# Editing a nanobody against a plant dienelactone hydrolase domain

The surface covered by the nanobody combined short helical stretches with several loops, and it presented hydrophobic side chains alongside acidic and basic ones. It belonged to a dienelactone hydrolase domain-containing protein from flowering plants (Mesangiospermae).

Target sequence: MASPQCCANPPTLNPAGGEGKVVDSFGGIKSYVAGAAESKAAVILVSDVFGFEAPNLRKIADKVASSGYFVVVPDFLHGDPLVLESTEKPFPVWIKEHGPDKAFEEAKPVIAALKEKGASTVGAVGYCWGAKVVAELAKAHEIQAAVMCHPSFVTVDDIKEVKCPIAILGAEIDRMSPPEVVKQFEQVLSSKSGIGHFVKIFPGVEHGWTVRYKSDDAHAVKSAEEALADMIDWFNKNLKAIGGACDPAPATSSV

Starting nanobody (VHH): QVQLQESGGGLEQPGGSLRLSCATSGVAFRGLDLGWYRQAPGKQRELVATFVLGDFIAYADFVEGRFTISRDNAKNTVYLQMNGLRPEDTAVYYCHAALYSPRGSDAEEYWGQGTQVTVSS

This is the structural model for those sequences.
């Protein structure tokens, strides 16, 4: 089952064929896709409220793909990302049209399409608003590993019900999921038997740092790269543990 | 019960400054998106400035850098510093809070009683 990219397993981007592209429909949703289409492990990236066109989110997708995953970034906002300054559709109005529960339902055909193309394991990472979507997927056991970055709308009750390994990457400065709330999530996860977890609070960063860092801010860049590395390590541990003989990527991408 | 109490309105000259305050109670301050709207006579209520998802700040275009929203978590208070006041800024200013459902699919909105800002012409 090995493709050249599956057997190559480099942690670096493949400049000849590693770039992603937008497809009109993947599982019924316009999506950015990257990586080898027949990969046995796949990852869904669920954007924040600013949508799937965010440049840093696309860079994350490409780096995850170069670590041996097929990656999909669905446009769950359907071309209607939040515009902060909109007086016509301020956030309280916007969220009623773009609830995470709608994206949760739309993610199911995406997961089905990934499995149809050959994925035996599917992970998901969610950013801010997208973390709630991923939490709901984990509660429904639709995915085999979850990562939440600076989550919004995620509650202790959500965490009590997760059914797959989960990593929570939190910001020290975060009004939506402050460190005290993230530590409550960790306490709940520690009391659950049979569910692997990893919880880390990143010092000196704010909500959204993983996707909205500025490239000339060295601390923000370093912290975002650490979060990306921790996320990839989590997926390697939890999506590739059953991968088998033709999937050597986990050893080289863990660093 | 969520309660929002505005203060700091008044009469000011063009080019002057005012600082509005909104004290909040009855709900966890950390989880709210807090902000300011205004309503002039005969006009619809319009956004002035607000926090979004705790960390983002949105300003209406007409603010043009003259107003600054801030918050003090220890005092459960949000502020609007208004500089360079103009006669068209005359309005009742309302503190606004949005509390999002645990599902993240709905928002319950709360309003203060308002504080009058008048800028003489």
């Amino acid at each position: 089952m090995a493709s050249p990219q599956c057997c190559a397993n480099p942690p670096t981007l493949n400049p000849a064929g590693g770039e992603g592209k937008v497809v009109d429909s993947f599982g019924g949703i316009k999506s950015y896709v990257a990586g080898a289409a027949e990969s046995k492990a796949a990852v869904i990236l669920v954007s924040d409220v600013f949508g799937f066109e965010a440049p840093n989110l696309r860079k994350i997708a490409d780096k995850v793909a170069s670590s041996g995953y097929f990656v999909v970034v669905p446009d769950f906002l359907h071309g209607d990302p939040l515009v902060l300054e909109s007086t016509e559709k301020p956030f309280p109005v916007w969220i009623k049209e773009h609830g995470p529960d709608k994206a949760f339902e739309e993610a199911k055909p995406v997961i089905a399409a990934l499995k149809e193309k050959g994925a035996s394991t599917v992970g998901a990472v969610g950013y801010c608003w997208g973390a709630k979507v991923v939490a709901e997927l984990a509660k429904a056991h639709e995915i085999q590993a979850a990562v939440m970055c600076h989550p919004s709308f995620v509650t202790v009750d959500d965490i009590k019900e997760v059914k797959c390994p989960i990593a929570i990457l939190g910001a020290e400065i975060d009004r939506m999921s402050p460190p005290e709330v993230v530590k409550q999530f960790e306490q709940v996860l520690s009391s659950k038997s049979g569910i692997g977890h990893f919880v880390k609070i990143f010092p000196g960063v704010e909500h959204g740092w993983t996707v909205r860092y500025k490239s000339d801010d060295a601390h923000a860049v370093k912290s975002a790269e650490e979060a990306l590395a921790d996320m990839i390590d989590w997926f390697n541990k939890n999506l590739k543990a059953i991968g088998g003989a033709c999937d050597p990527a986990p050893a080289t991408s863990s660093v | 019960q969520v309660q929002l109490q505005e203060s700091g309105g008044g009469l000011e000259q063009p080019g002057g400054s005012l600082r509005l305050s909104c004290a909040t109670s009855g709900v966890a301050f950390r989880g709210l998106d807090l902000g300011w709207y205004r309503q002039a006579p005969g006009k619809q209520r319009e956004l002035v400035a607000t926090f979004v998802l705790g960390d983002f700040i949105a300003y209406a275009d007409f603010v043009e850098g003259r107003f600054t929203i801030s918050r003090d978590n220890a005092k459960n208070t949000v502020y609007l510093q208004m500089n360079g006041l103009r006669p068209e800024d005359t309005a009742v200013y309302y503190c606004h809070a949005a509390l999002y459902s645990p599902r993240g699919s709905d928002a319950e909105e709360y309003w203060g009683q308002g504080t009058q800002v008048t800028v003489s012409s």

Nothing was measured in a lab: the structures and the effect of every edit were computed. Residues are numbered sequentially along each chain, not by an antibody scheme. Each design was built on the current lead, the best one up to that point, and compared with it.

## 1. V52W

One would expect the V52W variant to bind much more weakly than the starting design. In CDR2, the binder's V52 had rested against target L84 and F91. With tryptophan there, no reliable bound arrangement emerged. A large indole ring probably could not fit the space that a small, branched valine had filled. The edit was dropped.

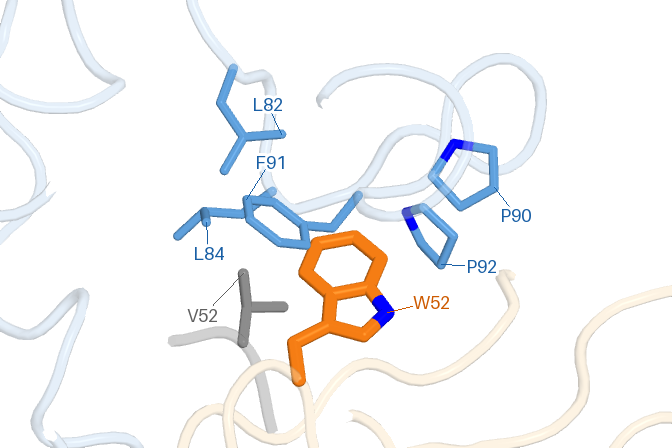
V52W beside target L82, L84, P90, F91 and P92, with the old side chain gray, the new one orange and target residues blue. The close-ups each come from a single predicted structure, whose polar contacts are dashed; the text counts only contacts that most of the models share.

## 2. Y100A

The Y100A mutant was predicted to bind far less avidly than the current lead. The binder's Y100, in CDR3, had lain against target F91, I95 and F153, and the alanine version could not be placed on the target with confidence. A methyl group presumably left most of that hydrophobic patch uncovered. Tyrosine stayed.

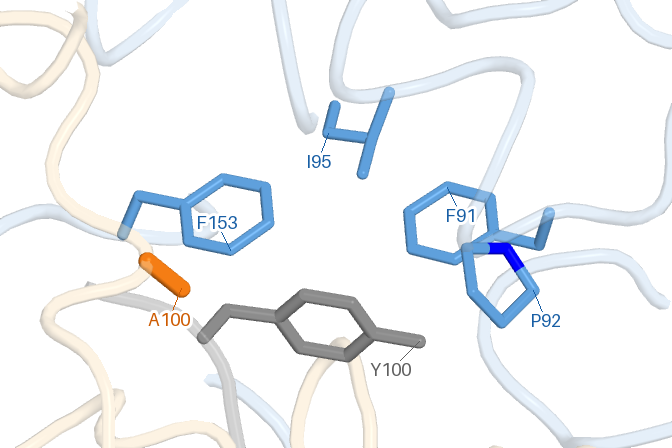
Y100A with target F91, P92, I95 and F153.

## 3. A28P and G31N

Together, A28P and G31N strengthened the predicted interaction. Neither CDR1 position made steady contact with the target before or after, but the binder's F29, between them, gained a backbone hydrogen bond to target R175. Adding proline and removing glycine both restrict a backbone, so the loop may have settled into a more suitable shape. Neither edit could be credited alone, and both were carried into the new lead.

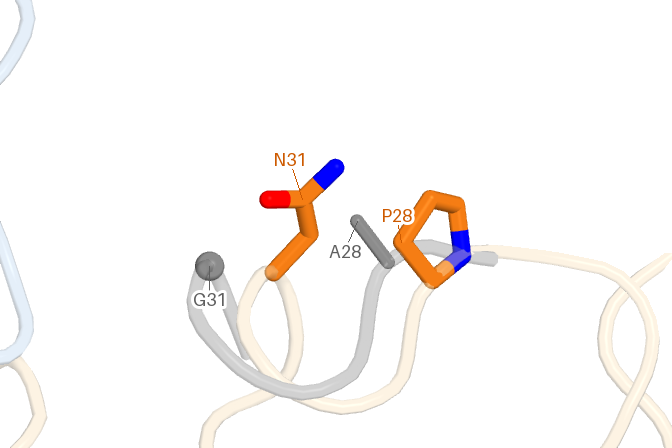
A28P and G31N, with no target residue near enough to be drawn.

## 4. L53F and Y100L

The variant with L53F and Y100L was expected to bind much more weakly than the current lead. In CDR2, L53 had touched target V49, F91 and F153. Phenylalanine kept these and also reached target C128, S152 and M176. In CDR3, leucine retained target F91 and F153 but gave up P92 and I95, both of which Y100 touched in the lead. The bond from binder F29 to target R175 also disappeared.

Wider contact at position 53 thus came with a poorer prediction overall. Crowding there, reduced coverage at position 100, or both could have been responsible. Neither edit was kept.

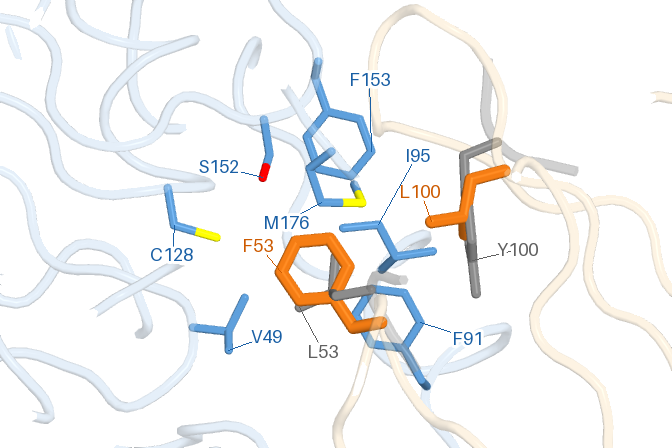
L53F and Y100L among target V49, F91, I95, C128, S152, F153 and M176.

## 5. F56G

The F56G mutant was modelled as binding less avidly than the current lead. The CDR2 phenylalanine had sat against target F50, L84 and R212, whereas glycine only grazed target C6 and C7. Two hydrogen bonds went as well, from binder N73 to target R175 and from the backbone of binder P102 to target K132. Removing the side chain likely cost hydrophobic packing and may have loosened the loop. The lead was unchanged.

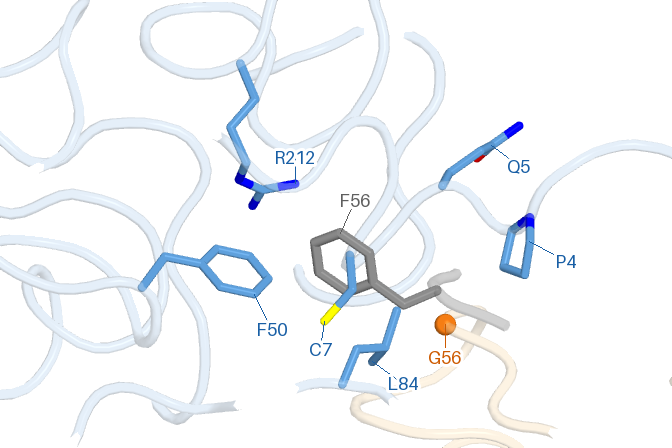
F56G with target P4, Q5, C7, F50, L84 and R212.

## 6. Y100D

Y100D greatly weakened the predicted interaction. Tyrosine's contacts with target F91, P92, I95 and F153 gave way to a model with no dependable binding position. Aspartate is short and charged, so it would probably cover little of this patch and be costly to bury there. It was discarded.

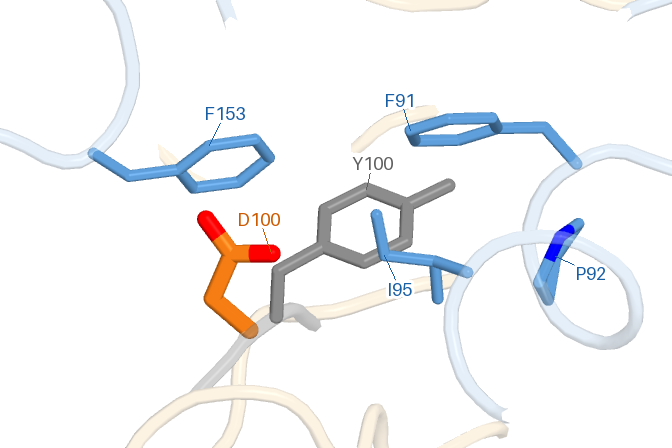
Y100D, laid onto the earlier design's pose, with target F91, P92, I95 and F153.

## 7. Y100K and S101L

One would expect the variant with Y100K and S101L to bind far more weakly than the current lead. Before the edits, Y100 had covered the same hydrophobic patch and its CDR3 neighbor S101 had only brushed target F153. Afterwards, the complex could not be modelled confidently. Losing the aromatic ring was a plausible cause, given the other edits at position 100, but the leucine's share could not be separated. Both edits were dropped.

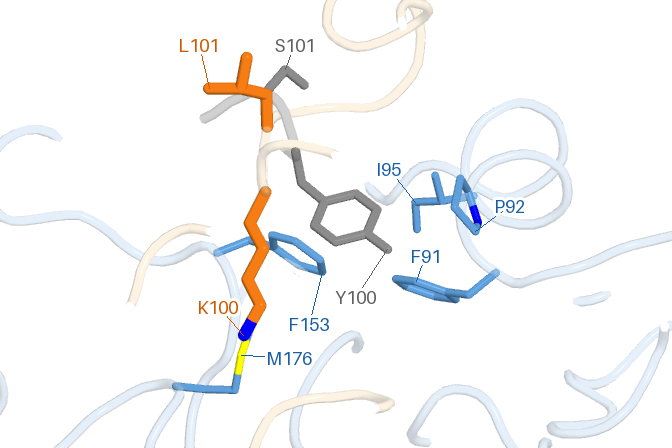
Y100K and S101L, laid onto the earlier design's pose, with target F91, P92, I95, F153 and M176.

## 8. E109R

The E109R mutant was predicted to bind more avidly than the current lead. Glutamate and arginine at this CDR3 position both leaned on target P92. The difference appeared nearby, where binder D106 gained a salt bridge to target K96. Reversing the charge may have repositioned the loop or freed D106 from repulsion by a neighboring acid, although the arginine formed no salt bridge with the target itself. This design became the lead.

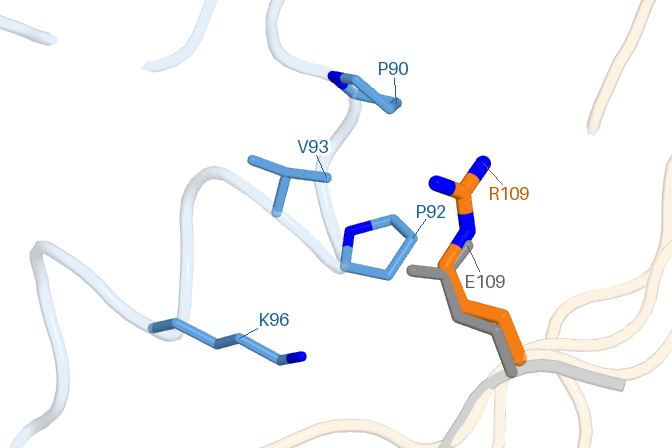
E109R near target P90, P92, V93 and K96.

## 9. F56L

F56L strengthened the computed interaction. Leucine kept the CDR2 contacts with target F50 and L84 and let go of target R212. Elsewhere, the backbone of binder R30 gained a hydrogen bond to target R175, while binder P102 lost its bond to target K132. Read alongside the glycine result, this suggested that the position needed a hydrophobic side chain but not a ring, and that leucine fitted more comfortably. F56L joined the lead.

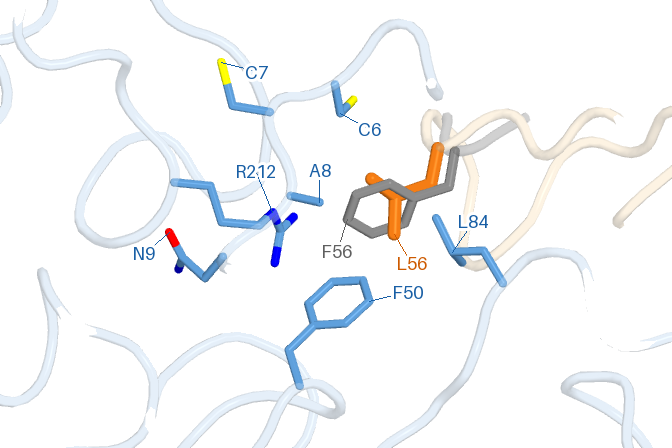
F56L with target C6, C7, A8, N9, F50, L84 and R212.

## 10. D55N

The D55N variant was expected to bind about as tightly as the current lead. In CDR2, D55 had hydrogen-bonded to the backbone of target R175 while sitting near the like charge of target D174. Asparagine removed that repulsion and bonded instead to target E206 and the backbone of target H207.

Binder R30 shifted too, trading its backbone bond to target R175 for bonds to the backbones of target V154 and M176 and packing against target V181. Gains and losses apparently balanced, and the lead kept D55.

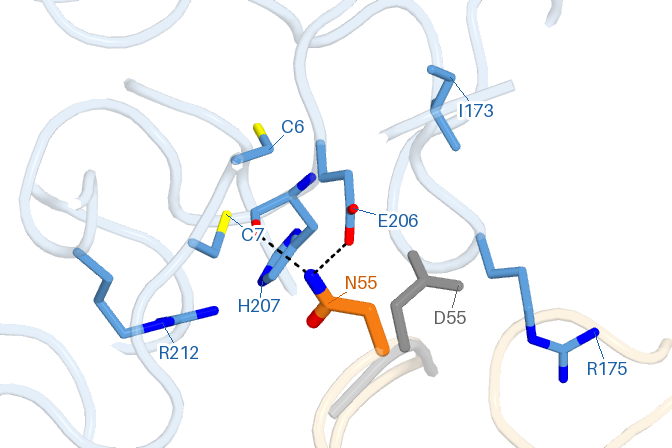
D55N with target C6, C7, I173, R175, E206, H207 and R212.

## 11. D106E and R109K

The mutant carrying D106E and R109K was predicted to bind much less avidly than the current lead. Both CDR3 edits preserved charge, yet E106 scarcely reached target K96, where D106 had made a salt bridge. K109 only skimmed target P92 and V93, and binder Y100 lost its contact with P92.

New packing of binder F29 on target R175 and a restored bond from binder P102 to target K132 did not compensate. Side-chain length and shape seemed to matter beyond charge, though the two edits could not be told apart. Neither was retained.

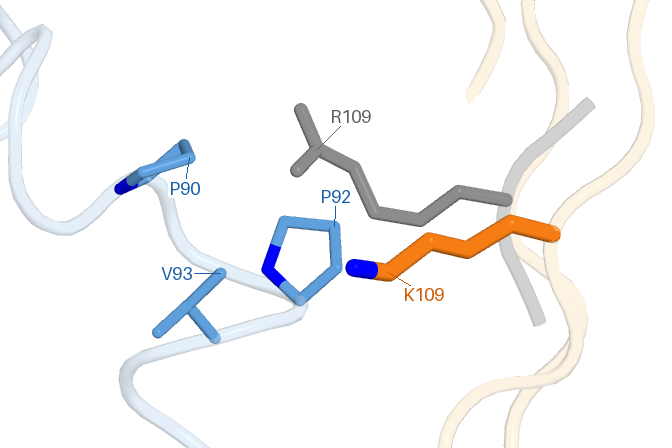
R109K beside target P90, P92 and V93.

## 12. L53M and G104P

L53M and G104P together sharply weakened the predicted interaction. Methionine in CDR2 kept target V49, F91 and F153 but exchanged the lead's contact with target C128 for M176. In CDR3, proline pressed against target I95, P100 and F153, which glycine had only brushed.

Meanwhile, binder Y100 lost target I95, binder S105 lost its hydrogen bond to target D101, and the salt bridge from binder D106 to target K96 broke. These losses suggested that proline had reshaped CDR3, but methionine may also have contributed. Both edits were set aside.

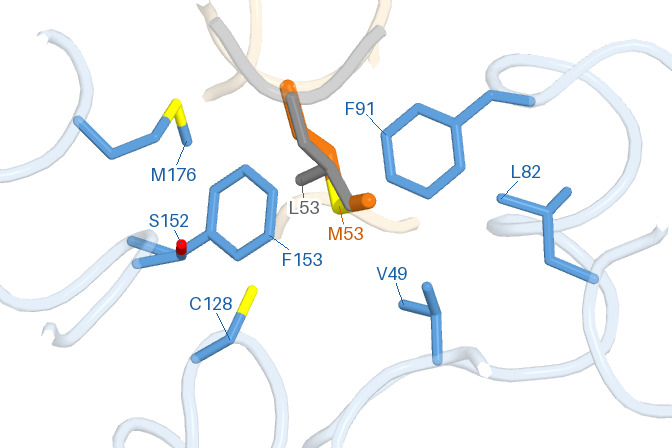
L53M among target V49, L82, F91, C128, S152, F153 and M176.

## 13. S101N

One would expect the S101N variant to bind much as the current lead did. Serine and asparagine at this CDR3 position each made only glancing contact with target F153, which may explain the tolerance. Binder S105 lost its hydrogen bond to target D101 without an evident penalty. The lead kept S101.

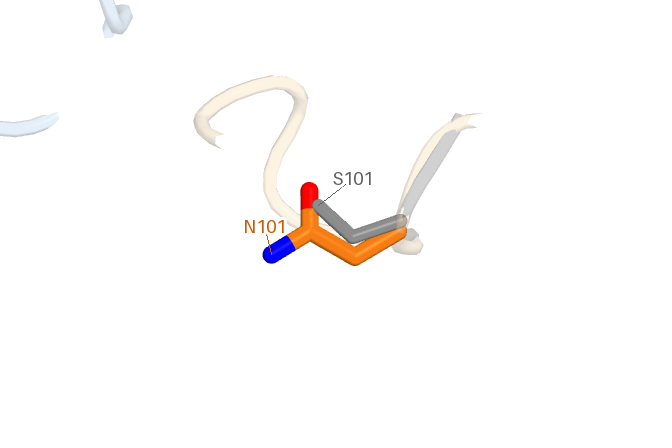
S101N, with no target residue close enough to be drawn.

## 14. S105P

The S105P mutant was modelled as binding less avidly than the current lead. Proline replaced the CDR3 serine's hydrogen bond to target D101 with packing against target G99 and D101. Binder P102 regained its bond to target K132 and touched target T155, but binder D106 lost its salt bridge to target K96. Since the serine's bond had seemed dispensable in design 13, a constrained backbone and the broken bridge were likelier causes. The edit was dropped.

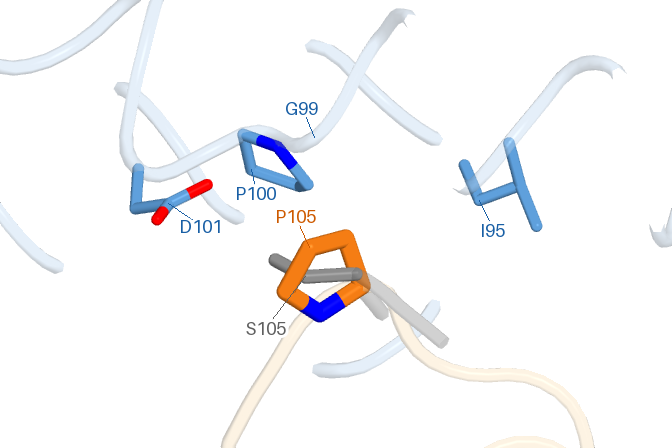
S105P with target I95, G99, P100 and D101.

## What the target wants from a binder

The best design overall was design 9, carrying A28P, G31N, F56L and E109R. It was predicted to bind far better than the starting nanobody, with a confidently modelled interface.

Final sequence: QVQLQESGGGLEQPGGSLRLSCATSGVPFRNLDLGWYRQAPGKQRELVATFVLGDLIAYADFVEGRFTISRDNAKNTVYLQMNGLRPEDTAVYYCHAALYSPRGSDAERYWGQGTQVTVSS

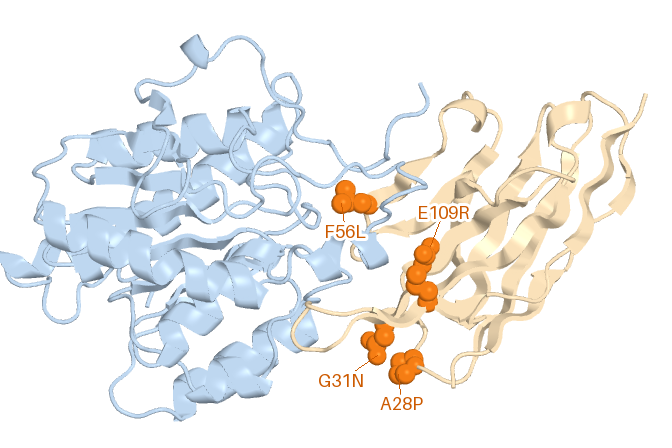
The final complex, with the target pale blue, the binder pale orange and side chains that differ from the start as orange spheres.

The predictions favored a closely fitted hydrophobic core. Binder Y100 covered target F91, P92, I95 and F153, and every design that replaced it fared far worse, though no other aromatic residue was tried. In CDR2, they favored compact aliphatic side chains: V52 against target L84 and F91, and L56 against target F50 and L84. Leucine also remained the choice at binder position 53, beside target V49, F91, C128 and F153, although its alternatives were tested only alongside other edits.

Around this core, the predictions favored CDR1 backbone hydrogen bonds to target R175, which appeared with the P28 and N31 pair and then with L56. They also favored binder R109 on target P92, with binder D106 bridging to target K96. Asparagine was tolerated at binder positions 55 and 101 without clear gain.

The changes to avoid, on these predictions, were tryptophan at binder position 52, glycine at 56, a small or charged residue at 100, and proline at 105 or possibly 104. Additional contacts and conserved charges did not by themselves guarantee a good predicted fit.